# Fitting a helical minibinder to YlbF

A tyrosine sits among the leucines, valines and glutamates of a helical surface on the cell fate regulator YlbF, a YheA/YmcA/DUF963 family protein from Alicyclobacillus. That surface is the target of a 64-residue minibinder with two helices.

Target sequence: MNSPKPVDMVELLSLTEELADAILESDEVKAYQEAEAKLQNNPKARKLLQQFQDLTEQIAELQARGVPAIHMANMLKTLESVKQELDSEPEAVLLQKSAENVENLLEQIGKQMARPLTEPYTFKKD

Starting binder: MNKEELEKILAIISALFFLILLYIFKKISKRNGSDDSTKRFFLPRLERVAEKMLEEFKEALNSR

The predicted pose of the binder on its target:
């Protein structure tokens, strides 16, 4: 089909790196990096986050194998206790929230990169 | 644009997006000096984003 100009892969990769650098300078990524740095100074919060993630992954694996919740009762009780402690540690809460914000930013960027191909054409004059 | 051209373009966009994710992960790991913390708490979220985007791209192809 008619392509007005050929794709220059070197230029495309350069623009992609510029976009990635811009993302790294966003408020969302900066907030995450600050939260990660603060977490290094709170070993209790760091251990709680590790425990929470480890238990969550273990429970998800057992659920995927079809293990009923009643057979995981002690793990679920421990997870709830860890979550309650985690919610009272500001550095841990901040890390999870800032990571979620970066996740949402990246999802929006991915959708925008593909938008001309995944949405119907509109009548806007451009 | 036919379906074959759309698939090629989406594959290129997917590859560029995954390169962005990898680049961001590497830069954040180096900036904080705590590669273990970024691998532990941030990498799974990047993997989740990558999976969501791949699924959305597949859905877009099937709807055309």
């Amino acid at each position: 089909m008619n392509s007005p100009k050929p794709v220059d892969m070197v230029e495309l990769l350069s623009l992609t790196e510029e976009l990635a650098d811009a993302i790294l300078e966003s408020d969302e990524v900066k907030a995450y990096q600050e939260a990660e740095a603060k977490l290094q100074n709170n070993p209790k919060a760091r251990k709680l986050l590790q425990q929470f993630q480890d238990l969550t992954e273990q429970i998800a694996e057992l659920q995927a194998r079809g293990v009923p919740a009643i057979h995981m009762a002690n793990m679920l009780k421990t997870l709830e206790s860890v979550k309650q402690e985690l919610d009272s540690e500001p550095e841990a809460v901040l890390l999870q929230k800032s990571a979620e914000n970066v996740e949402n930013l990246l999802e929006q960027i991915g959708k925008q990169m593909a938008r001309p191909l995944t949405e119907p054409y509109t009548f806007k004059k451009d | 644009m036919n379906k074959e051209e759309l698939e090629k373009i989406l594959a290129i966009i997917s590859a560029l997006f995954f390169l962005i994710l990898l680049y961001i992960f590497k830069k954040i790991s180096k900036r904080n000096g705590s590669d273990d913390s970024t691998k532990r708490f941030f990498l799974p979220r990047l993997e989740r984003v990558a999976e969501k985007m791949l699924e959305e791209f597949k859905e877009a192809l099937n709807s055309r």

All structures and binding effects here are predicted by computation, and none is measured. Each step makes substitutions in the reference, the best design so far, which at first is the starting binder.

## 1. What does F17H do in the middle of helix 1?

Predicted binding is much weaker. The binder's F17 lies against target residues L106, G110 and M113. Histidine still meets G110 and M113, but trades packing against L106 for a hydrogen bond to its backbone. That bond probably cannot repay the cost of burying a polar ring.

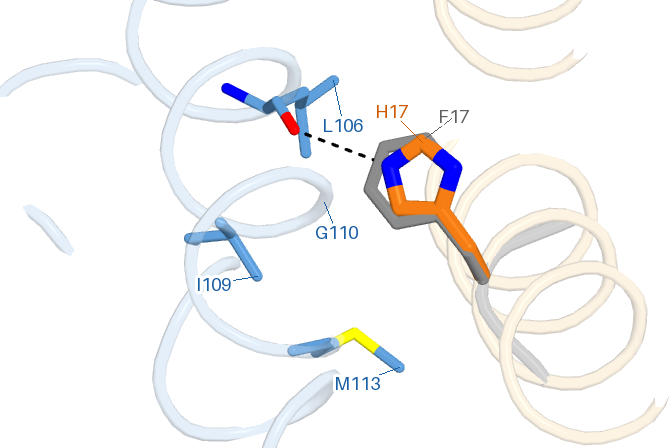
F17H beside target L106, I109, G110 and M113, with the old side chain gray, the new one orange and target residues blue. The close-ups each come from a single predicted structure, whose polar contacts are dashed; the text counts only contacts that most of the models share.

## 2. How does S37A+A60P fare at the ends of helix 2?

Computed binding hardly moves, so neither substitution is kept. Binder position 37 gives up its hydrogen bond to target E36 and, as alanine, touches target L49 and Q50. Proline at 60 meets target T118 as alanine does. Gains and losses may cancel, though the pair cannot show this.

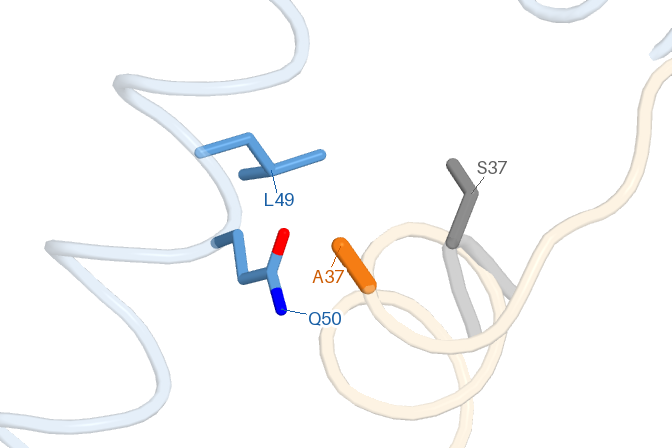
S37A near target L49 and Q50, with the old binder laid onto the new pose.

## 3. What happens when M53F puts a ring on helix 2?

Predicted binding is about the same, and methionine stays. It spans target E107, G110 and K111, whereas phenylalanine rests only against G110. Glycine leaves a shallow patch on a helix, and covering it with either nonpolar side chain may be enough.

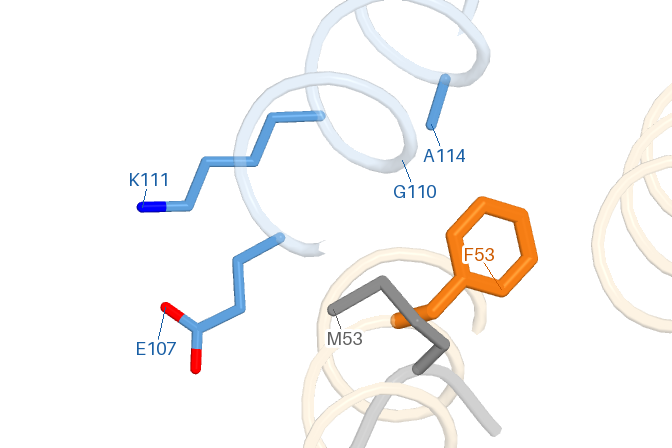
M53F with target E107, G110, K111 and A114.

## 4. What comes of L21Q in helix 1?

This substitution is expected to hurt badly. The binder's L21 leans against target L106, and with glutamine the binder can no longer be placed reliably. There are no new contacts to interpret, but an amide is plausibly a poor partner for a buried leucine.

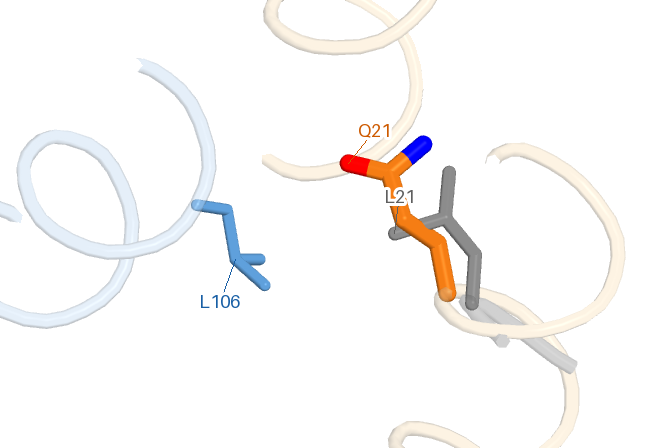
L21Q and target L106.

## 5. How does L6E play out near the start of helix 1?

Computed binding stays roughly level, and the reference stands. The binder's L6 rests on target L117, which glutamate only grazes. Binder I9 and L10 also cover L117, which may make this outer contact dispensable.

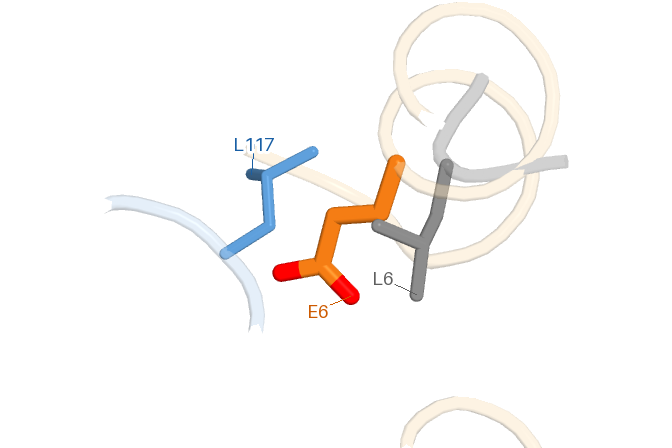
L6E next to target L117.

## 6. What does I20K+Y23E do to helix 1?

Computed binding goes down sharply, and no dependable bound arrangement emerges. In the reference, binder I20 nestles among target T16, L19, A20 and M113. Binder Y23 covers target E17, A20, D21 and L24 and hydrogen bonds to D21.

Lysine would bring charge into a mostly nonpolar pocket, while glutamate would face acidic neighbors. Either or both could be responsible.

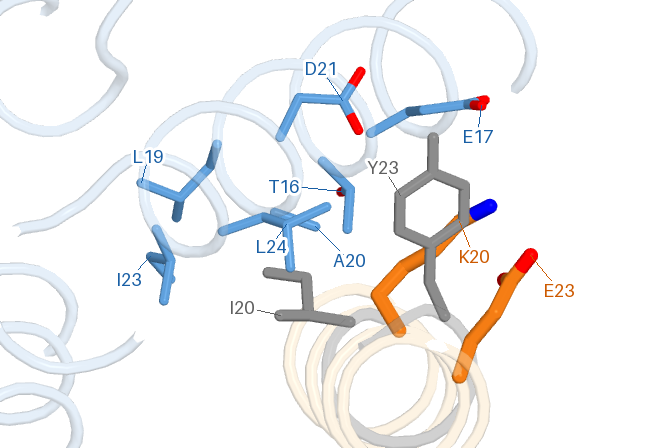
I20K+Y23E with target T16, E17, L19, A20, D21, I23 and L24.

## 7. What is the effect of F17G?

Predicted binding is far weaker. Where the binder's phenylalanine covers target L106, G110 and M113, glycine merely brushes M113, and binder I13 and I20 lose some packing too. Glycine probably leaves a cavity and loosens the helix. Together with F17H, this suggests that the position needs bulk that is also nonpolar.

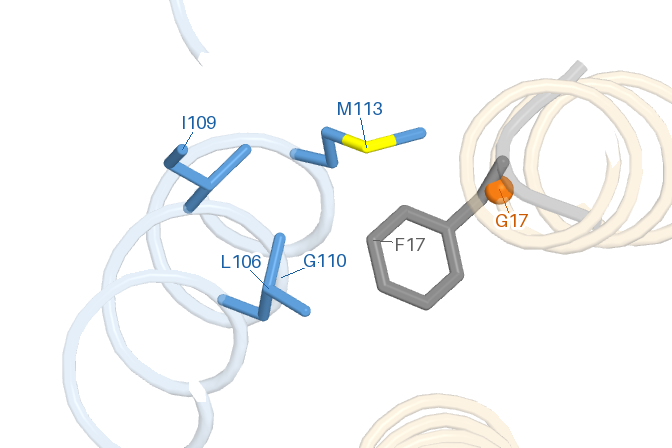
F17G with target L106, I109, G110 and M113.

## 8. How does F41Y fare in helix 2?

The added hydroxyl is expected to hurt. Binder F41 sits among target L39, L49, Q50 and L95. Tyrosine keeps the leucine contacts, loses Q50 and hydrogen bonds to the backbone of target R46. Drawing a hydroxyl out of water into this greasy pocket may cost more than the bond returns.

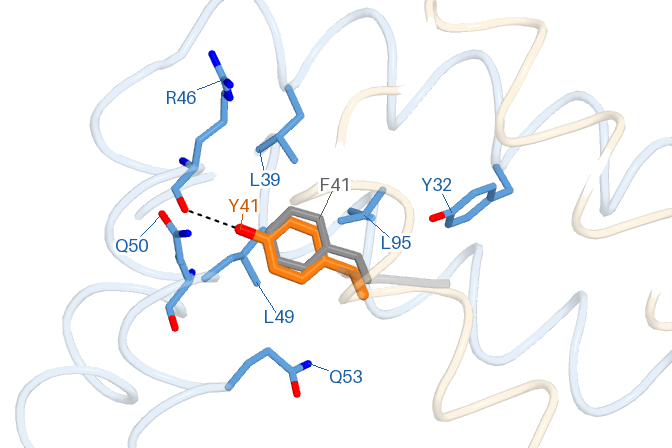
F41Y among target Y32, L39, R46, L49, Q50, Q53 and L95.

## 9. What does L19V change in helix 1?

There is little change in predicted binding, so leucine stays. The binder's L19 only skims target L13, and valine makes no lasting contact with the target. A position this peripheral apparently has little to lose.

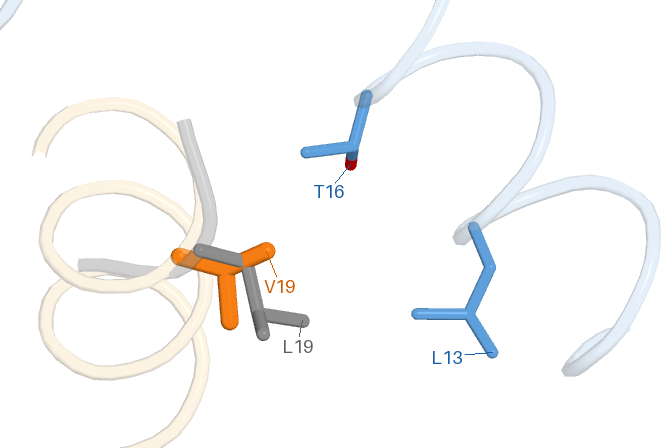
L19V near target L13 and T16.

## 10. What happens with I28T+D36N, either side of the turn?

Computed binding goes down a long way. Binder I28 fits against target V29, Y32 and Q33, while the smaller, more polar threonine makes only glancing contact with target L24, Q33 and E36. Asparagine at binder position 36 loses aspartate's salt bridge to target R46. Packing and charge pairing go together, so the loss cannot be assigned to either.

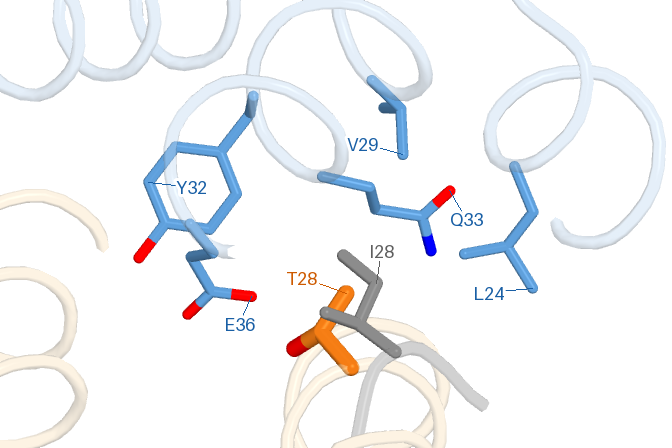
I28T with target L24, V29, Y32, Q33 and E36.

## 11. How does the isomer swap I24L turn out?

It is expected neither to help nor to hurt much, and it is not kept. Both side chains reach from helix 1 to target I23 and L24, and leucine also touches target L106. The patch seems to accept either branching pattern, and the extra contact brings no evident benefit.

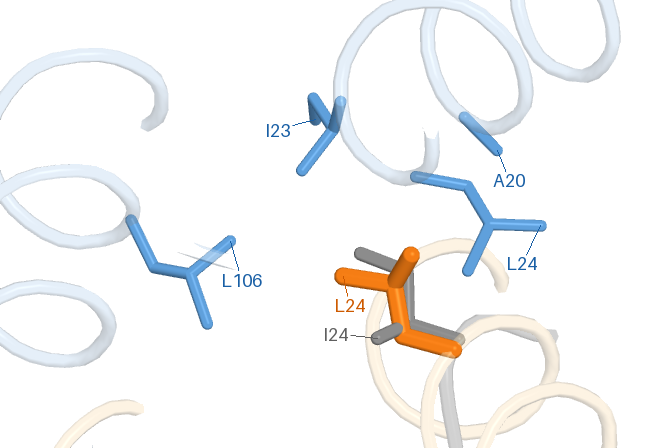
I24L with target A20, I23, L24 and L106.

## 12. What does L10F+I20Y do to helix 1?

Predicted binding is much weaker, and the binder's placement becomes uncertain. In the reference, binder L10 touches target L117, and binder I20 sits between target T16, L19, A20 and M113. Tyrosine may be too large or too polar for that pocket, but the ring at position 10 could also contribute.

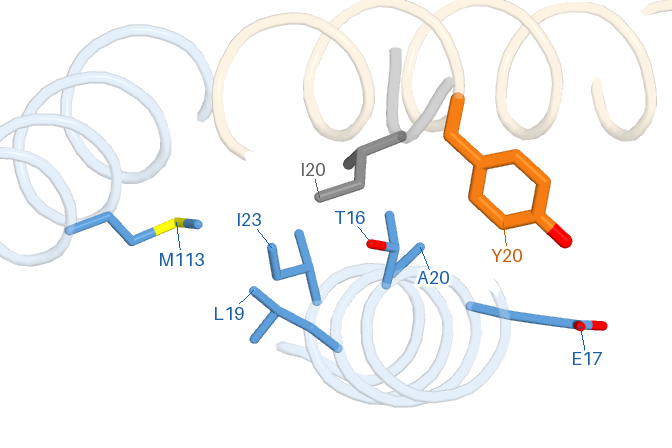
I20Y with target T16, E17, L19, A20, I23 and M113.

## 13. What comes of R31V at the end of helix 1?

Computed binding goes down. The binder's arginine forms a salt bridge with target E25 and hydrogen bonds to target Q33 and the backbone of L24. Valine only just reaches target Q33 and E36. The lost bonds may matter, as may placing a nonpolar, beta-branched residue, a poor helix former, in a polar setting.

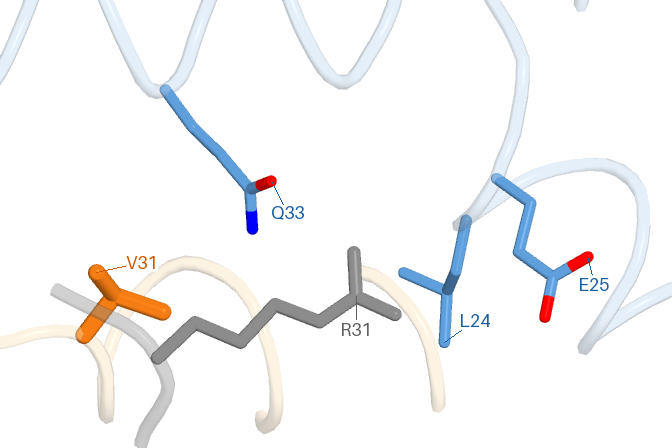
R31V with target L24, E25 and Q33.

## 14. How does F42L fare in helix 2?

Predicted binding is stronger, and this design becomes the reference. Like phenylalanine, leucine contacts the target's tyrosine, Y32, and V102, but it also meets target A99. Nearby, binder R45 gains contact with target E100. The smaller side chain may let helix 2 settle more closely while keeping the patch nonpolar.

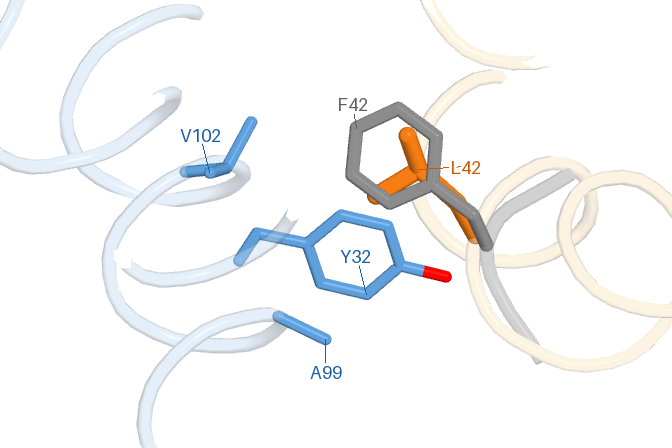
F42L with target Y32, A99 and V102.

## 15. What is the effect of V49M+A60L along helix 2?

The pair is expected to hurt a great deal and is dropped. Methionine at binder position 49 touches the same target residues as valine: E103, L106 and E107. Leucine at 60 keeps target T118 and adds L117, while binder E56 loses its salt bridge to target K111. Extra bulk might lift the helix, but the contacts do not explain so large a drop.

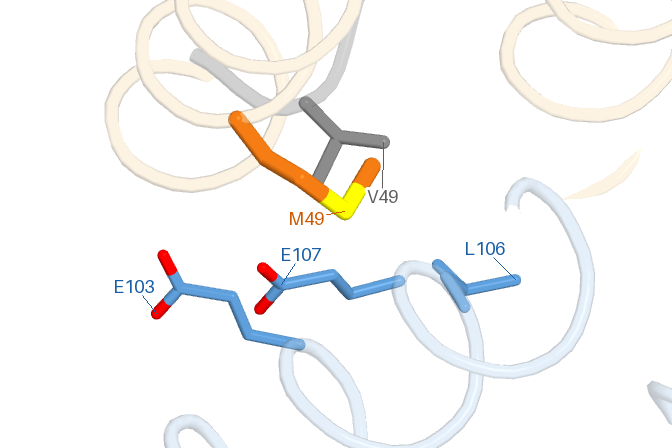
V49M with target E103, L106 and E107.

## 16. What happens with R31E+S37V around the turn?

Computed binding goes up, and both substitutions join F42L in the reference. Binder S37 touches target E36 and hydrogen bonds to target R46, whereas valine tucks against target E36, L39, Q40 and L49. Glutamate at binder position 31 gives up the salt bridge to target E25 and only grazes Q33.

Valine's broader packing is a plausible source of the gain, though neither substitution is tried alone. The arginine's bonds are evidently not essential here, so their loss may not be the whole explanation for R31V.

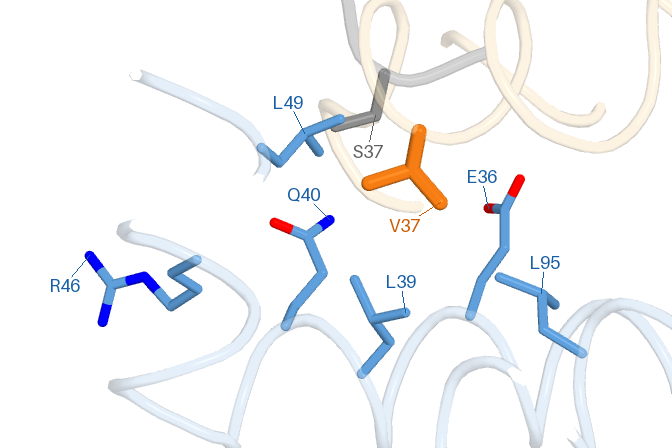
S37V with target E36, L39, Q40, R46, L49 and L95.

## 17. What does the charge reversal K26E do?

Predicted binding is essentially unchanged, and lysine stays. Neither side chain at this helix 1 position holds a contact with the target, which probably explains why the sign of the charge matters so little.

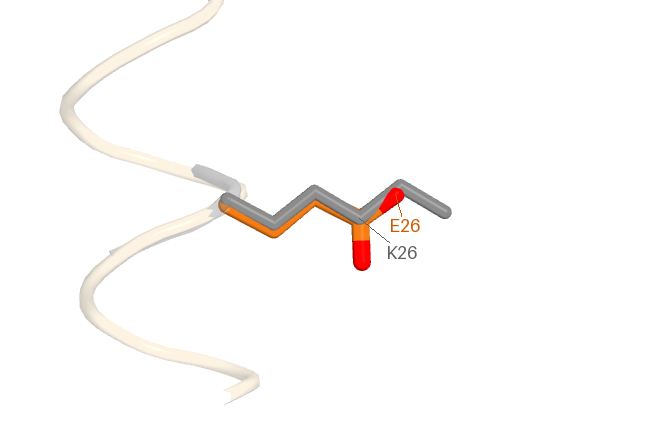
K26E, with no target residue close enough to be drawn.

## What this surface wants from a binder

The best design carries R31E+S37V+F42L. Its predicted binding is far stronger than the starting binder's, and its interface is modelled with confidence.

Final binder: MNKEELEKILAIISALFFLILLYIFKKISKENGSDDVTKRFLLPRLERVAEKMLEEFKEALNSR

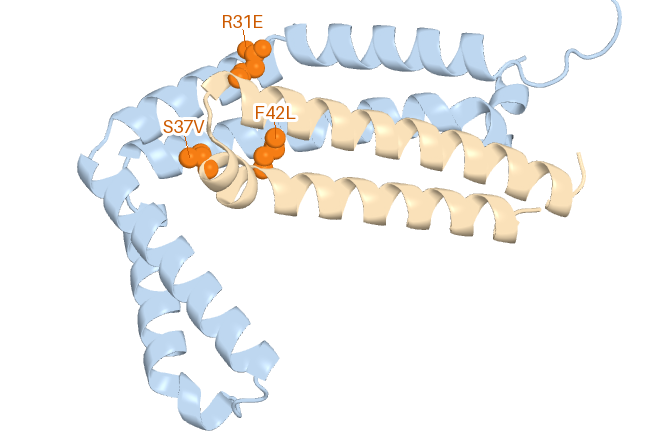
The final complex, with the target pale blue, the binder pale orange and side chains that differ from the start as orange spheres.

On helix 1, the predictions favor a nonpolar stripe: a bulky residue such as F17 over target G110 and M113, L21 against target L106, and isoleucine or leucine at 24. Binder I20 and I28 also look worth preserving, although that evidence comes from paired substitutions.

On helix 2, they favor phenylalanine over tyrosine at 41, among the target's leucines, and leucine over phenylalanine at 42, beside target Y32. Valine at 37 is favored in company with glutamate at 31. Binder R45, R48 and K52 supply modelled salt bridges to target E103 and E107, though no step tests them.

The predictions argue against polar groups in the nonpolar core, glycine at 17, valine at 31, and enlarging 49 and 60 together. Positions 6, 19, 26 and 53 tolerate the substitutions tried. At 17 and 41, a new hydrogen bond comes with weaker predicted binding, so a well-fitting nonpolar side chain is the favored choice at both.